Biochemist: What is the target, and what are we binding to it?

Structural biologist: The target is YojE, a protein from Bacillales; the chain here may be just one domain of it. The binder is a nanobody, numbered sequentially along its chain rather than by an antibody scheme.

Biochemist: These are the two starting sequences.
Target sequence: MEKENVNYQQLLEEYRSIWNNRLLTAKDQTSEETLIQAIKRELLDENSHPRIRKDKYEKFYSAVKRVTASQISNESKVKFIEMHIEMMEEIS
Starting binder sequence: EVQLVESGGGLVQAGGSLGLSCSASGLTFRRHPMGWYRQAPGKQREFVARIGIYGDTKYADTVKGRFTISRDNAKNTVYLQMNSLKPEDTAVYYCSSINYLDEEYWGQGTLVTVSS

Here is the predicted structure of the unmutated complex.
Amino acid sequence: MEKENVNYQQLLEEYRSIWNNRLLTAKDQTSEETLIQAIKRELLDENSHPRIRKDKYEKFYSAVKRVTASQISNESKVKFIEMHIEMMEEIS
Amino acid sequence: EVQLVESGGGLVQAGGSLGLSCSASGLTFRRHPMGWYRQAPGKQREFVARIGIYGDTKYADTVKGRFTISRDNAKNTVYLQMNSLKPEDTAVYYCSSINYLDEEYWGQGTLVTVSS
Repeated sequence: MEKENVNYQQLLEEYRSIWNNRLLTAKDQTSEETLIQAIKRELLDENSHPRIRKDKYEKFYSAVKRVTASQISNESKVKFIEMHIEMMEEIS
Repeated sequence: EVQLVESGGGLVQAGGSLGLSCSASGLTFRRHPMGWYRQAPGKQREFVARIGIYGDTKYADTVKGRFTISRDNAKNTVYLQMNSLKPEDTAVYYCSSINYLDEEYWGQGTLVTVSS
């Protein structure tokens, strides 16, 4: 078994703190899914008007900088960066 | 074409157990969150359990501790193990995949009847 025992509720709390975002989890949504959706929304700059949206590579660079500068564990930093890379592959 | 096909439904006595499975085709299964919903006659469809692509799970309060969702990515299959069944669990159970790209797929449903 190569999988880890990742605590997605903890990762979601860390994301909320780092991004200053009170992401709400839907009643039928896992913490993992809430986090994935937040990462997608951020990378696609979905809260901005379409005409002024930053491109996903600029957003990705900014996200990595923000994560690496944060005060969370290295294990969490690695997991966040992995999730952002995987999302970039999905939205490409 | 995406297809989700449920199986394992049937008649079971209260207090008994039943396992459901849902086979998926036409999608990259490991990349899709999977879930179970149920609908009793005359009622709205309700959430039962959900499993993410990294294996995180969530359960409705009414089934927590009694039901277990799992997935086998090698077999493109999601499972729902239902223990300590109650008559209130009687419903048509639907397999679903609703991902972060708003792609939404549903199975045709399998009937579970729990007799007292």
What does the site look like?

Structural biologist: It combines helices with a loop. The helices supply Tyr8, Ile36, Gln37, Lys40 and Met87, plus many acids: Glu32, Glu33, Glu86, Glu89 and Glu90. The loop runs from Thr25 to Thr30. Structures and binding outcomes alike are computed, by scoring interfaces that a model generates; nothing here is measured.

Biochemist: The first design carries R50W and Y54F, both in CDR2. How does it fare against the starting parent?

Structural biologist: It is predicted to bind much worse, so the parent stays. In the parent, Arg50 forms a salt bridge with target Glu33, while Tyr54 lies against Tyr8, Glu32 and Ile36 and hydrogen-bonds to Glu86. The model finds no trustworthy placement for the variant, so its new contacts can't be read. One possible reason is that Phe54 has no polar group to bond with Glu86.

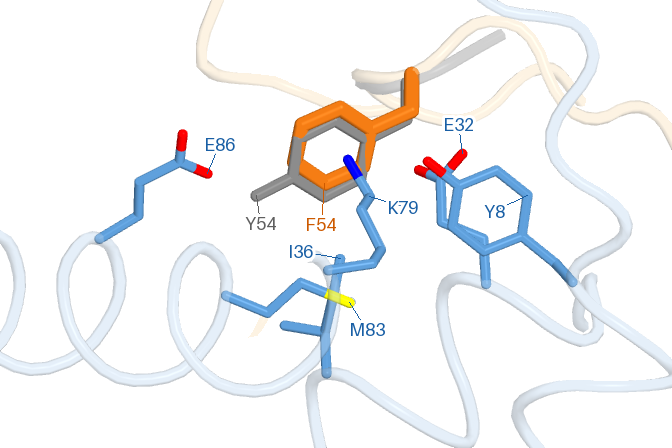
Y54F near target Tyr8, Glu32, Ile36 and Glu86, with the old side chain gray, the new one orange and the target blue; the variant is laid onto the earlier pose. Only one of the repeated predictions is pictured each time, with dashes for its possible hydrogen bonds; the text follows the consensus of the predictions, so the two can differ.

Biochemist: Next come Y54K, D56E and K58H in CDR2, with Y100H in CDR3. What happens?

Structural biologist: Predicted binding is much weaker, and the parent is unchanged. Parent Asp56 hydrogen-bonds through its side chain to the backbone of Ser31 and Glu32, Lys58 does the same along the loop, and Tyr100 packs against Ile36 and Met87. The variant's pose is too uncertain to show what replaces these contacts. The longer Glu56 may not fit where Asp56 does, but the edits can't be separated.

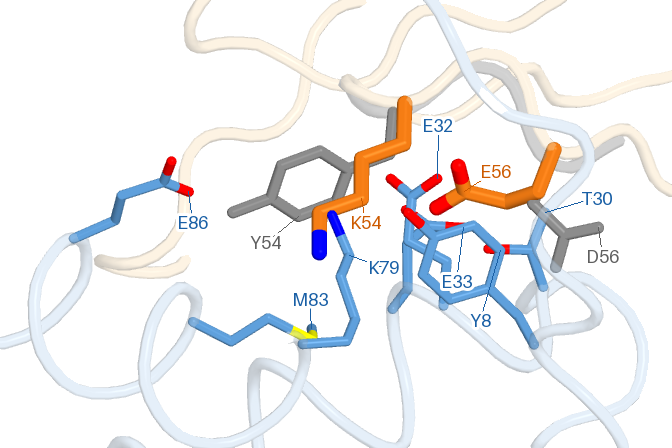
Y54K and D56E near target Tyr8, Thr30, Glu32 and Glu86, with the variant laid onto the earlier pose.

Biochemist: What about R31L in CDR1 together with Y54S, G55D and D56S in CDR2?

Structural biologist: This design, too, is predicted to bind much worse and is dropped. Arg31 pairs with target Glu90 in the parent, and Gly55 forms a backbone hydrogen bond to Glu32. No reliable pose emerges for the variant. Leu31 has no charge to offer Glu90, which may contribute, though any of the edits could matter.

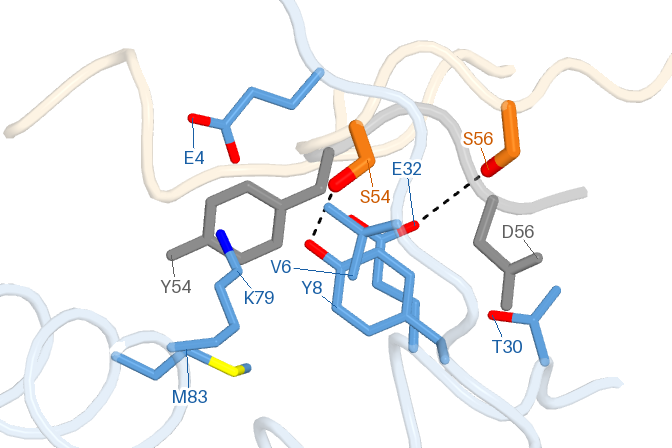
Y54S and D56S near target Tyr8, Thr30, Glu32 and Met83.

Biochemist: Now P33A in CDR1, G52A and Y54H in CDR2, and D102N in CDR3.

Structural biologist: Predicted binding is much stronger, and all four edits carry forward in a new parent. Ala33 still packs against Glu33. Ala52 now rests on Thr30, Glu32 and Glu33, where Gly52 makes only slight contact with Glu32. His54 gives up Ile36 and Met83 but keeps Tyr8, Glu32 and the hydrogen bond to Glu86, adding a side-chain bond to Glu32. Asn102 just reaches Gln37. Elsewhere, Tyr100 gains a backbone hydrogen bond to Gln37, while Ile53 and Gly55 lose theirs to Glu32. Ala52's small side chain probably helps by adding contact with little bulk, but its share of the gain isn't isolated.

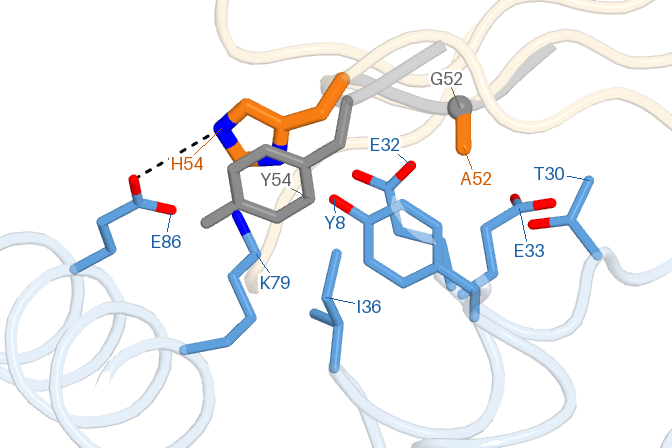
Y54H and G52A near target Tyr8, Thr30, Glu32, Glu33 and Glu86.

Biochemist: On that parent, how do H54Q, I98V, Y100T and N102Y do?

Structural biologist: They are predicted to bind much worse, so the parent holds. Gln54 still packs on Tyr8 and Glu32 but loses the side-chain bonds to Glu32 and Glu86. Val98 loses a light touch on Glu33. Thr100 keeps only a hydrogen bond to Glu90, giving up the packing on Ile36 and Met87. Tyr102 does gain packing and a hydrogen bond at Gln37. That gain evidently doesn't compensate, perhaps because Thr100 is too small to cover the apolar patch.

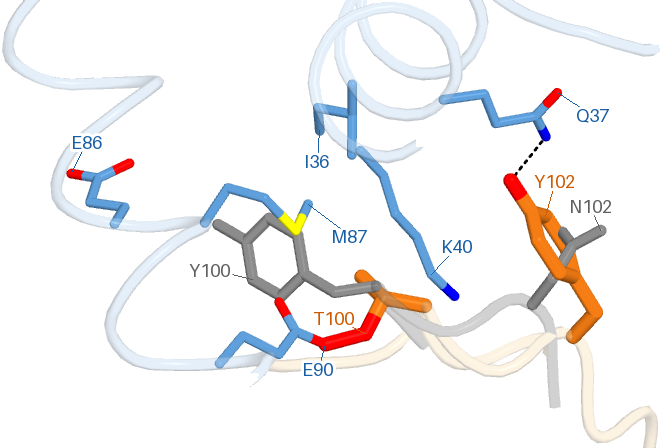
Y100T and N102Y near target Ile36, Gln37, Glu86, Met87 and Glu90.

Biochemist: And R50K with D56S in CDR2, plus Y100P and N102Q in CDR3?

Structural biologist: Much weaker predicted binding again, with no change of parent. Arg50 now bonds to the backbone of Asp28 as well as pairing with Glu33, and Asp56 still holds the backbone of Ser31 and Glu32. The variant can't be placed with confidence. Ser56, being smaller than Asp56, may not replace its contacts, though Lys50, Pro100 and Gln102 are equally open to suspicion.

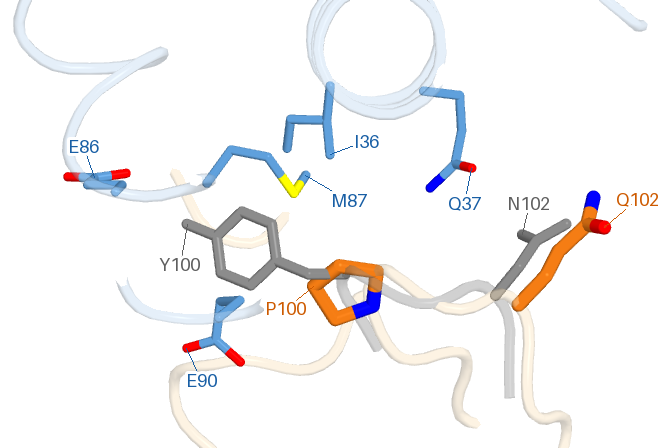
Y100P and N102Q near target Ile36, Gln37, Glu86, Met87 and Glu90, with the variant laid onto the earlier pose.

Biochemist: The following design has R31D, I53V, K58F and Y100S. What is the prediction?

Structural biologist: It is predicted to bind much worse, and none of the edits is kept. Parent Arg31 forms salt bridges with both Glu89 and Glu90. Asp31 would put a negative charge beside those acids, so repulsion is a likely contributor. Lys58's bonds to the loop and Tyr100's packing are also at stake, but the model offers no dependable view of the variant.

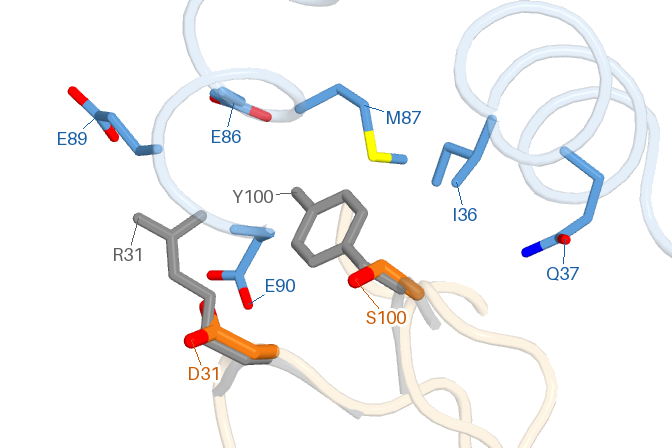
Y100S and R31D near target Ile36, Glu86, Met87, Glu89 and Glu90, with the variant laid onto the earlier pose.

Biochemist: What do R50K, A52V and G55R in CDR2 do alongside L101R in CDR3?

Structural biologist: Predicted binding drops greatly, and the parent remains. Ala52 packs on Thr30, Glu32 and Glu33; Gly55 only grazes Glu32, and Leu101 lightly meets Lys40, Glu90 and Ile91. With no settled pose, the replacements' contacts are unknown. Lys50 keeps the positive charge, so charge alone doesn't account for the result. Extra bulk at 52 and 55 may be hard to accommodate.

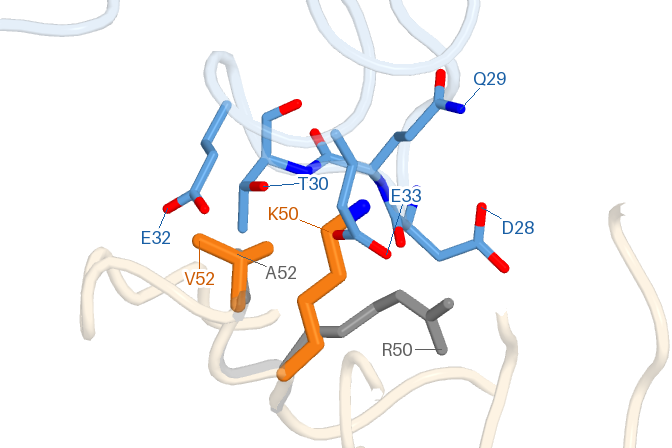
R50K and A52V near target Asp28, Thr30, Glu32 and Glu33, with the variant laid onto the earlier pose.

Biochemist: A smaller set next: K58N and N102T.

Structural biologist: Even so, the design is predicted to bind much worse and isn't carried on. Lys58 hydrogen-bonds to the backbone of Ala26 and Gln29 and packs on Lys27, Gln29 and Thr30. Asn102 has only a faint contact with Gln37. The variant's placement is unclear, but Asn58 is shorter than Lys58 and may hold the loop less well. Thr102 could also play a part.

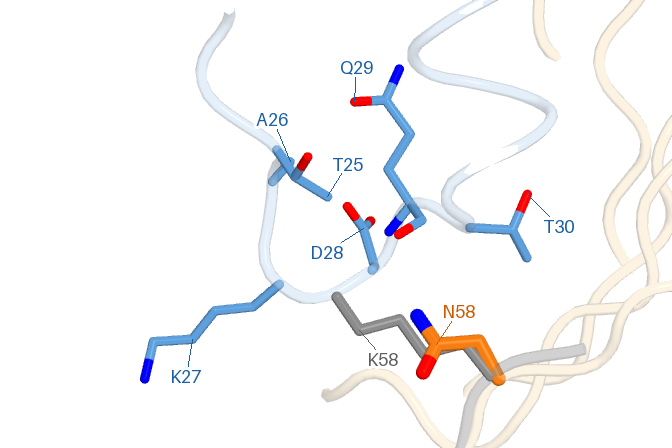
K58N near target Ala26, Lys27, Gln29 and Thr30, with the variant laid onto the earlier pose.

Biochemist: How about R50K and K58S in CDR2 with I98L and Y100F in CDR3?

Structural biologist: Predicted binding is much weaker, leaving the parent as it is. Lys50 and Leu98 are fairly conservative changes, whereas Ser58 is far shorter than Lys58 and may lose its grip on the loop. Phe100 keeps an aromatic ring but not the hydroxyl that bonds to Glu86 in the parent. Without a confident pose, the damage can't be assigned to any of them.

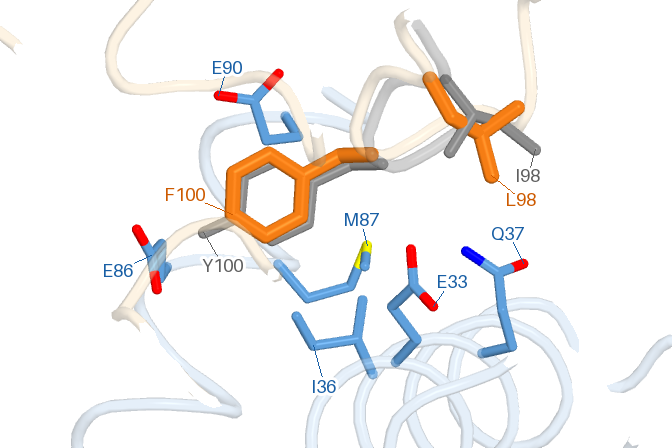
Y100F and I98L near target Glu33, Ile36, Gln37, Glu86 and Met87.

Biochemist: Then A52D and I53N, neighbours in CDR2.

Structural biologist: That pair is predicted to bind much worse and is set aside. Ala52 sits against Glu32 and Glu33, so Asp52 would bring like charge close to both, a plausible source of repulsion. Ile53 makes only light contact with Glu32 and Ile36. How Asn53 behaves is unknown, since the modelled pose isn't reliable.

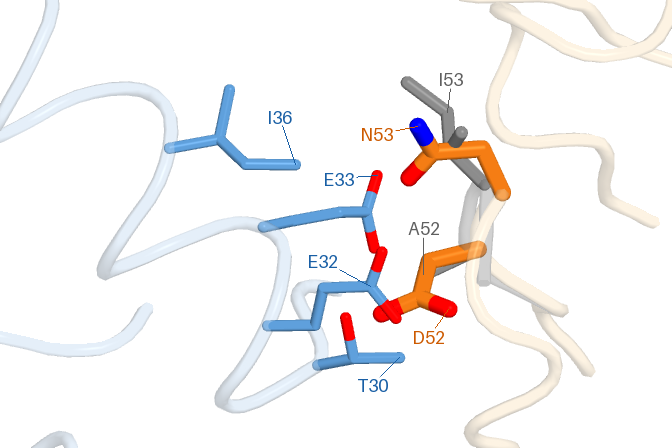
A52D and I53N near target Thr30, Glu32, Glu33 and Ile36, with the variant laid onto the earlier pose.

Biochemist: What about T57I in CDR2 and Y100M in CDR3?

Structural biologist: This design is predicted to bind better, and both edits join the parent. Met100 still packs on Ile36, Met87 and Glu90, adds packing on Glu86, and keeps the backbone hydrogen bond to Gln37. It loses Tyr100's side-chain bond to Glu86. Elsewhere, Ala52 no longer packs on Glu33, and His54 loses its side-chain bond to Glu32. Met100's long, flexible, apolar side chain probably suits the patch around Ile36 and Met87. Ile57 touches Thr30 as slightly as Thr57 does, so the contacts don't reveal its contribution.

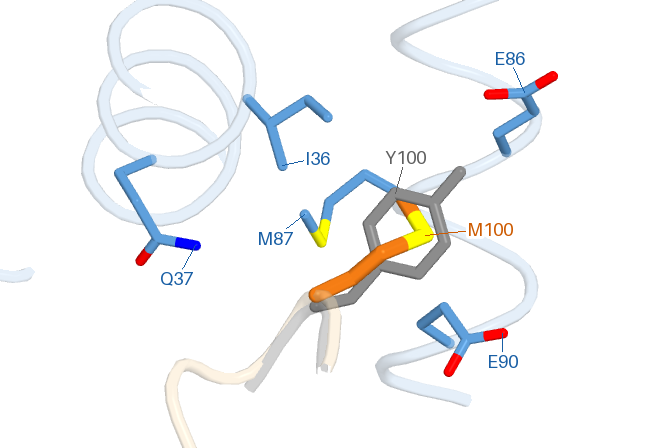
Y100M near target Ile36, Gln37, Glu86, Met87 and Glu90.

Biochemist: With those in place, what do A52N and I53H do?

Structural biologist: They leave predicted binding much weaker, and the parent stands. Ala52 packs on Thr30 and Glu32, with Ile53 lightly placed near Glu32 and Ile36. The model can't position the variant convincingly. Asn52 is bulkier than Ala52 and may fit less neatly, but His53 could equally be responsible.

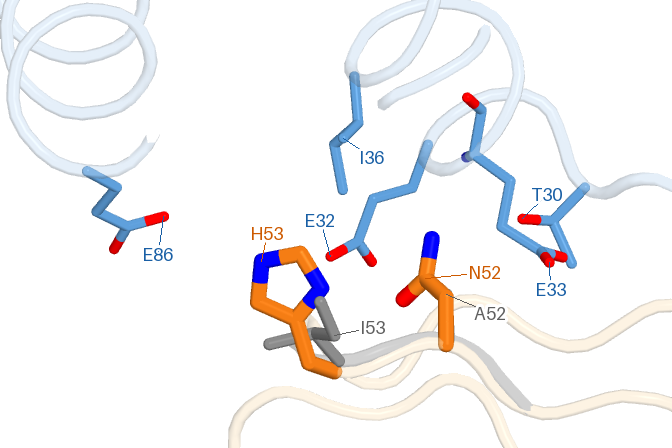
A52N and I53H near target Thr30, Glu32, Glu33 and Ile36, with the variant laid onto the earlier pose.

Biochemist: And R31F with D56G?

Structural biologist: Much worse predicted binding, so neither edit is retained. Phe31 can't form Arg31's salt bridges with Glu89 and Glu90. Gly56 has no side chain with which to bond to the backbone of Ser31 and Glu32, a likely handicap. The pose is again unresolved, and the effects of the two edits remain entangled.

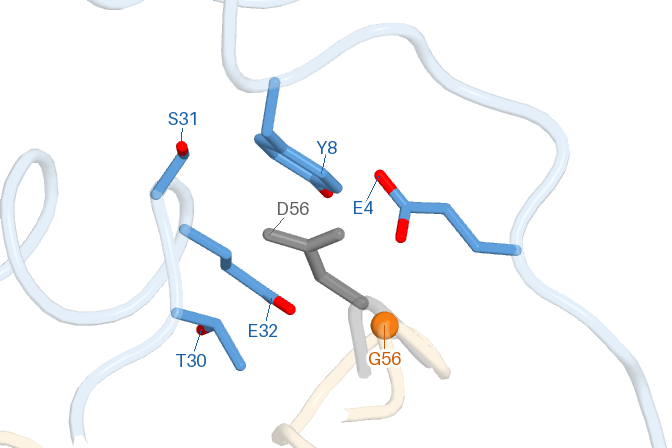
D56G near target Tyr8, Thr30, Ser31 and Glu32.

Biochemist: What if both D56N and K58N are made?

Structural biologist: The design is predicted to bind worse, though the drop is not a large one; the parent is kept. Asn56 preserves all of Asp56's listed contacts: Tyr8, Thr30, Glu32 and the backbone bonds. Asn58 still bonds to the backbone of Lys27 and Gln29, but loses the bond to Ala26 and the packing on Lys27, while gaining packing on Gln29. The shorter Asn58 is the more visible weakness, yet a cost from losing Asp56's charge can't be excluded.

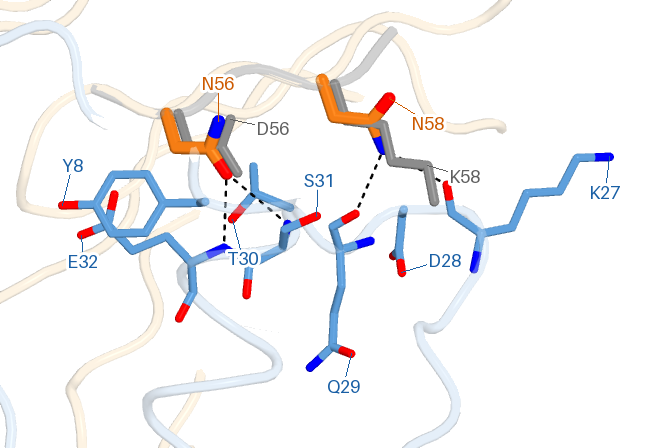
D56N and K58N near target Tyr8, Ala-side loop residues Lys27 and Gln29, and Ser31 and Glu32.

Biochemist: Next, A33L in CDR1 and H54T in CDR2.

Structural biologist: Predicted binding is much weaker, and the parent doesn't change. Ala33 packs on Glu33; His54 packs on Tyr8 and Glu32 and hydrogen-bonds to Glu86. No trustworthy pose shows what Leu33 and Thr54 do instead. Thr54 is shorter than His54 and may not reach Glu86, though the bulkier Leu33 may matter too.

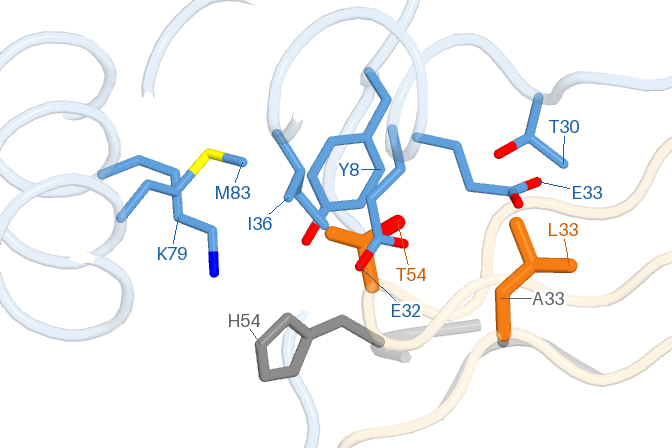
H54T and A33L near target Tyr8, Glu32, Glu33 and Ile36, with the variant laid onto the earlier pose.

Biochemist: Now two CDR3 edits, N99I and L101D.

Structural biologist: The design is predicted to bind much worse, so the parent survives. Asp101 trades Leu101's packing on Lys40 for a salt bridge with it, and Ile99 shifts from a slight touch on Gln37 to one on Glu90. The whole pose moves, however. Arg31 loses its salt bridge with Glu89, Met100 its packing on Glu86, and Asn102 its packing on Gln37. Asp101 pairs well with Lys40 but adds negative charge to an acidic surface, which may offset the benefit.

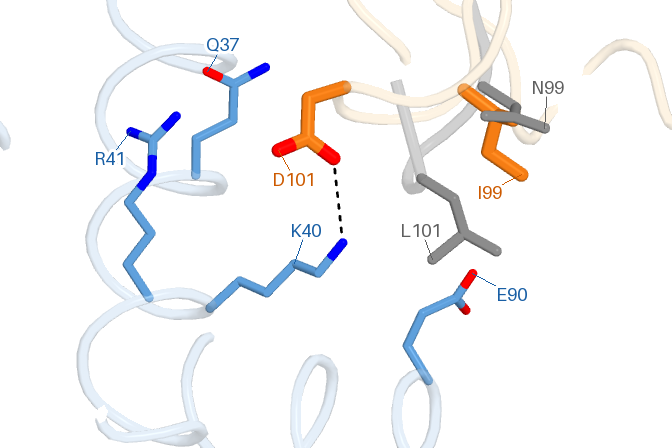
L101D and N99I near target Gln37, Lys40, Arg41 and Glu90, with the old binder laid onto the new pose.

Biochemist: And R31K, A33P, A52G and M100F together?

Structural biologist: They are predicted to bind much worse, and the parent is retained. Lys31 keeps the salt bridge with Glu90 but not the one with Glu89. Pro33 packs on Glu33 just as Ala33 does. Gly52 has no side chain, which probably explains why packing on Thr30 and Glu32 fades to a light touch. Phe100 gains Lys40 but loses Glu86 and the backbone bond to Gln37. Leu101 and Asn102 also lose packing, and Asp56 ends up near the like-charged Glu32. A new contact between Ile53 and Ile36 doesn't make up for all this.

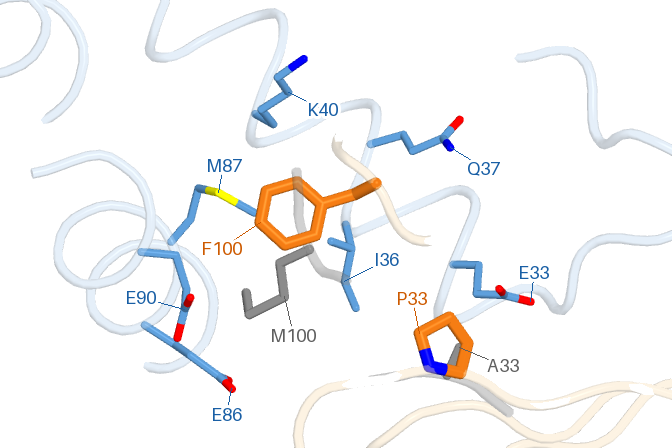
M100F and A33P near target Glu33, Ile36, Gln37, Lys40, Glu86 and Met87.

Biochemist: So which design comes out on top?

Structural biologist: The current parent: the starting binder with P33A, G52A, Y54H, T57I, Y100M and D102N. It is predicted to bind much better than the start, with moderate confidence in its modelled interface.
Best binder sequence: EVQLVESGGGLVQAGGSLGLSCSASGLTFRRHAMGWYRQAPGKQREFVARIAIHGDIKYADTVKGRFTISRDNAKNTVYLQMNSLKPEDTAVYYCSSINMLNEEYWGQGTLVTVSS

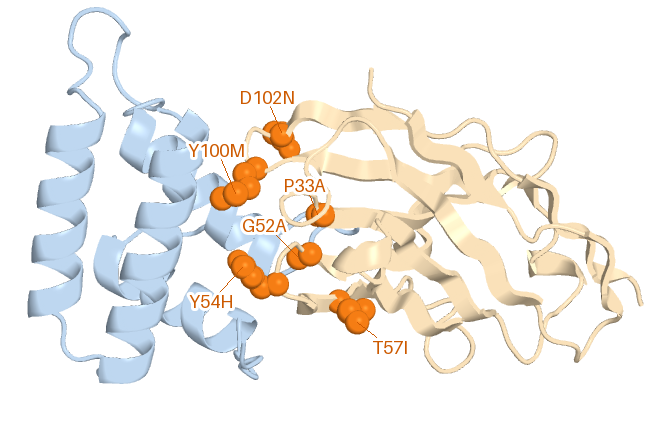
The whole final complex, with the target pale blue, the binder pale orange and the side chains that differ from the start shown as orange spheres.

Biochemist: What does this target want from a binder?

Structural biologist: The predictions favor a binder that answers its acids and grips its loop. Every edit travels with at least one other, so these are leanings rather than proofs.

At 31 and 50, they favor Arg: Arg31 pairs with Glu89 and Glu90, Arg50 with Glu33. Lys keeps the charge, but every design carrying it at either position does much worse. Position 52 appears to want a small side chain, with Ala favored over Gly, Val, Asp and Asn. Ala also serves at 33, where designs bringing in Leu or restoring Pro fall back.

His54 combines packing on Tyr8 with a hydrogen bond to Glu86; no design with another residue there matches it. Asp56 and Lys58 hold the loop and the start of the next helix through backbone bonds, so their length and polarity seem worth keeping. At 100, a long, flexible, apolar Met suits Ile36 and Met87 better than the alternatives, including Tyr and Phe. Asn102 is a supporting contact at Gln37, and its replacements bring no predicted gain.

What to avoid is new negative charge facing the glutamates, as at 31 or 52, and bulk at 52 or 55. Asp56 is the exception, because its side chain bonds to the target's backbone. A single attractive new contact, such as Asp101 with Lys40, is not enough if the rest of the interface shifts.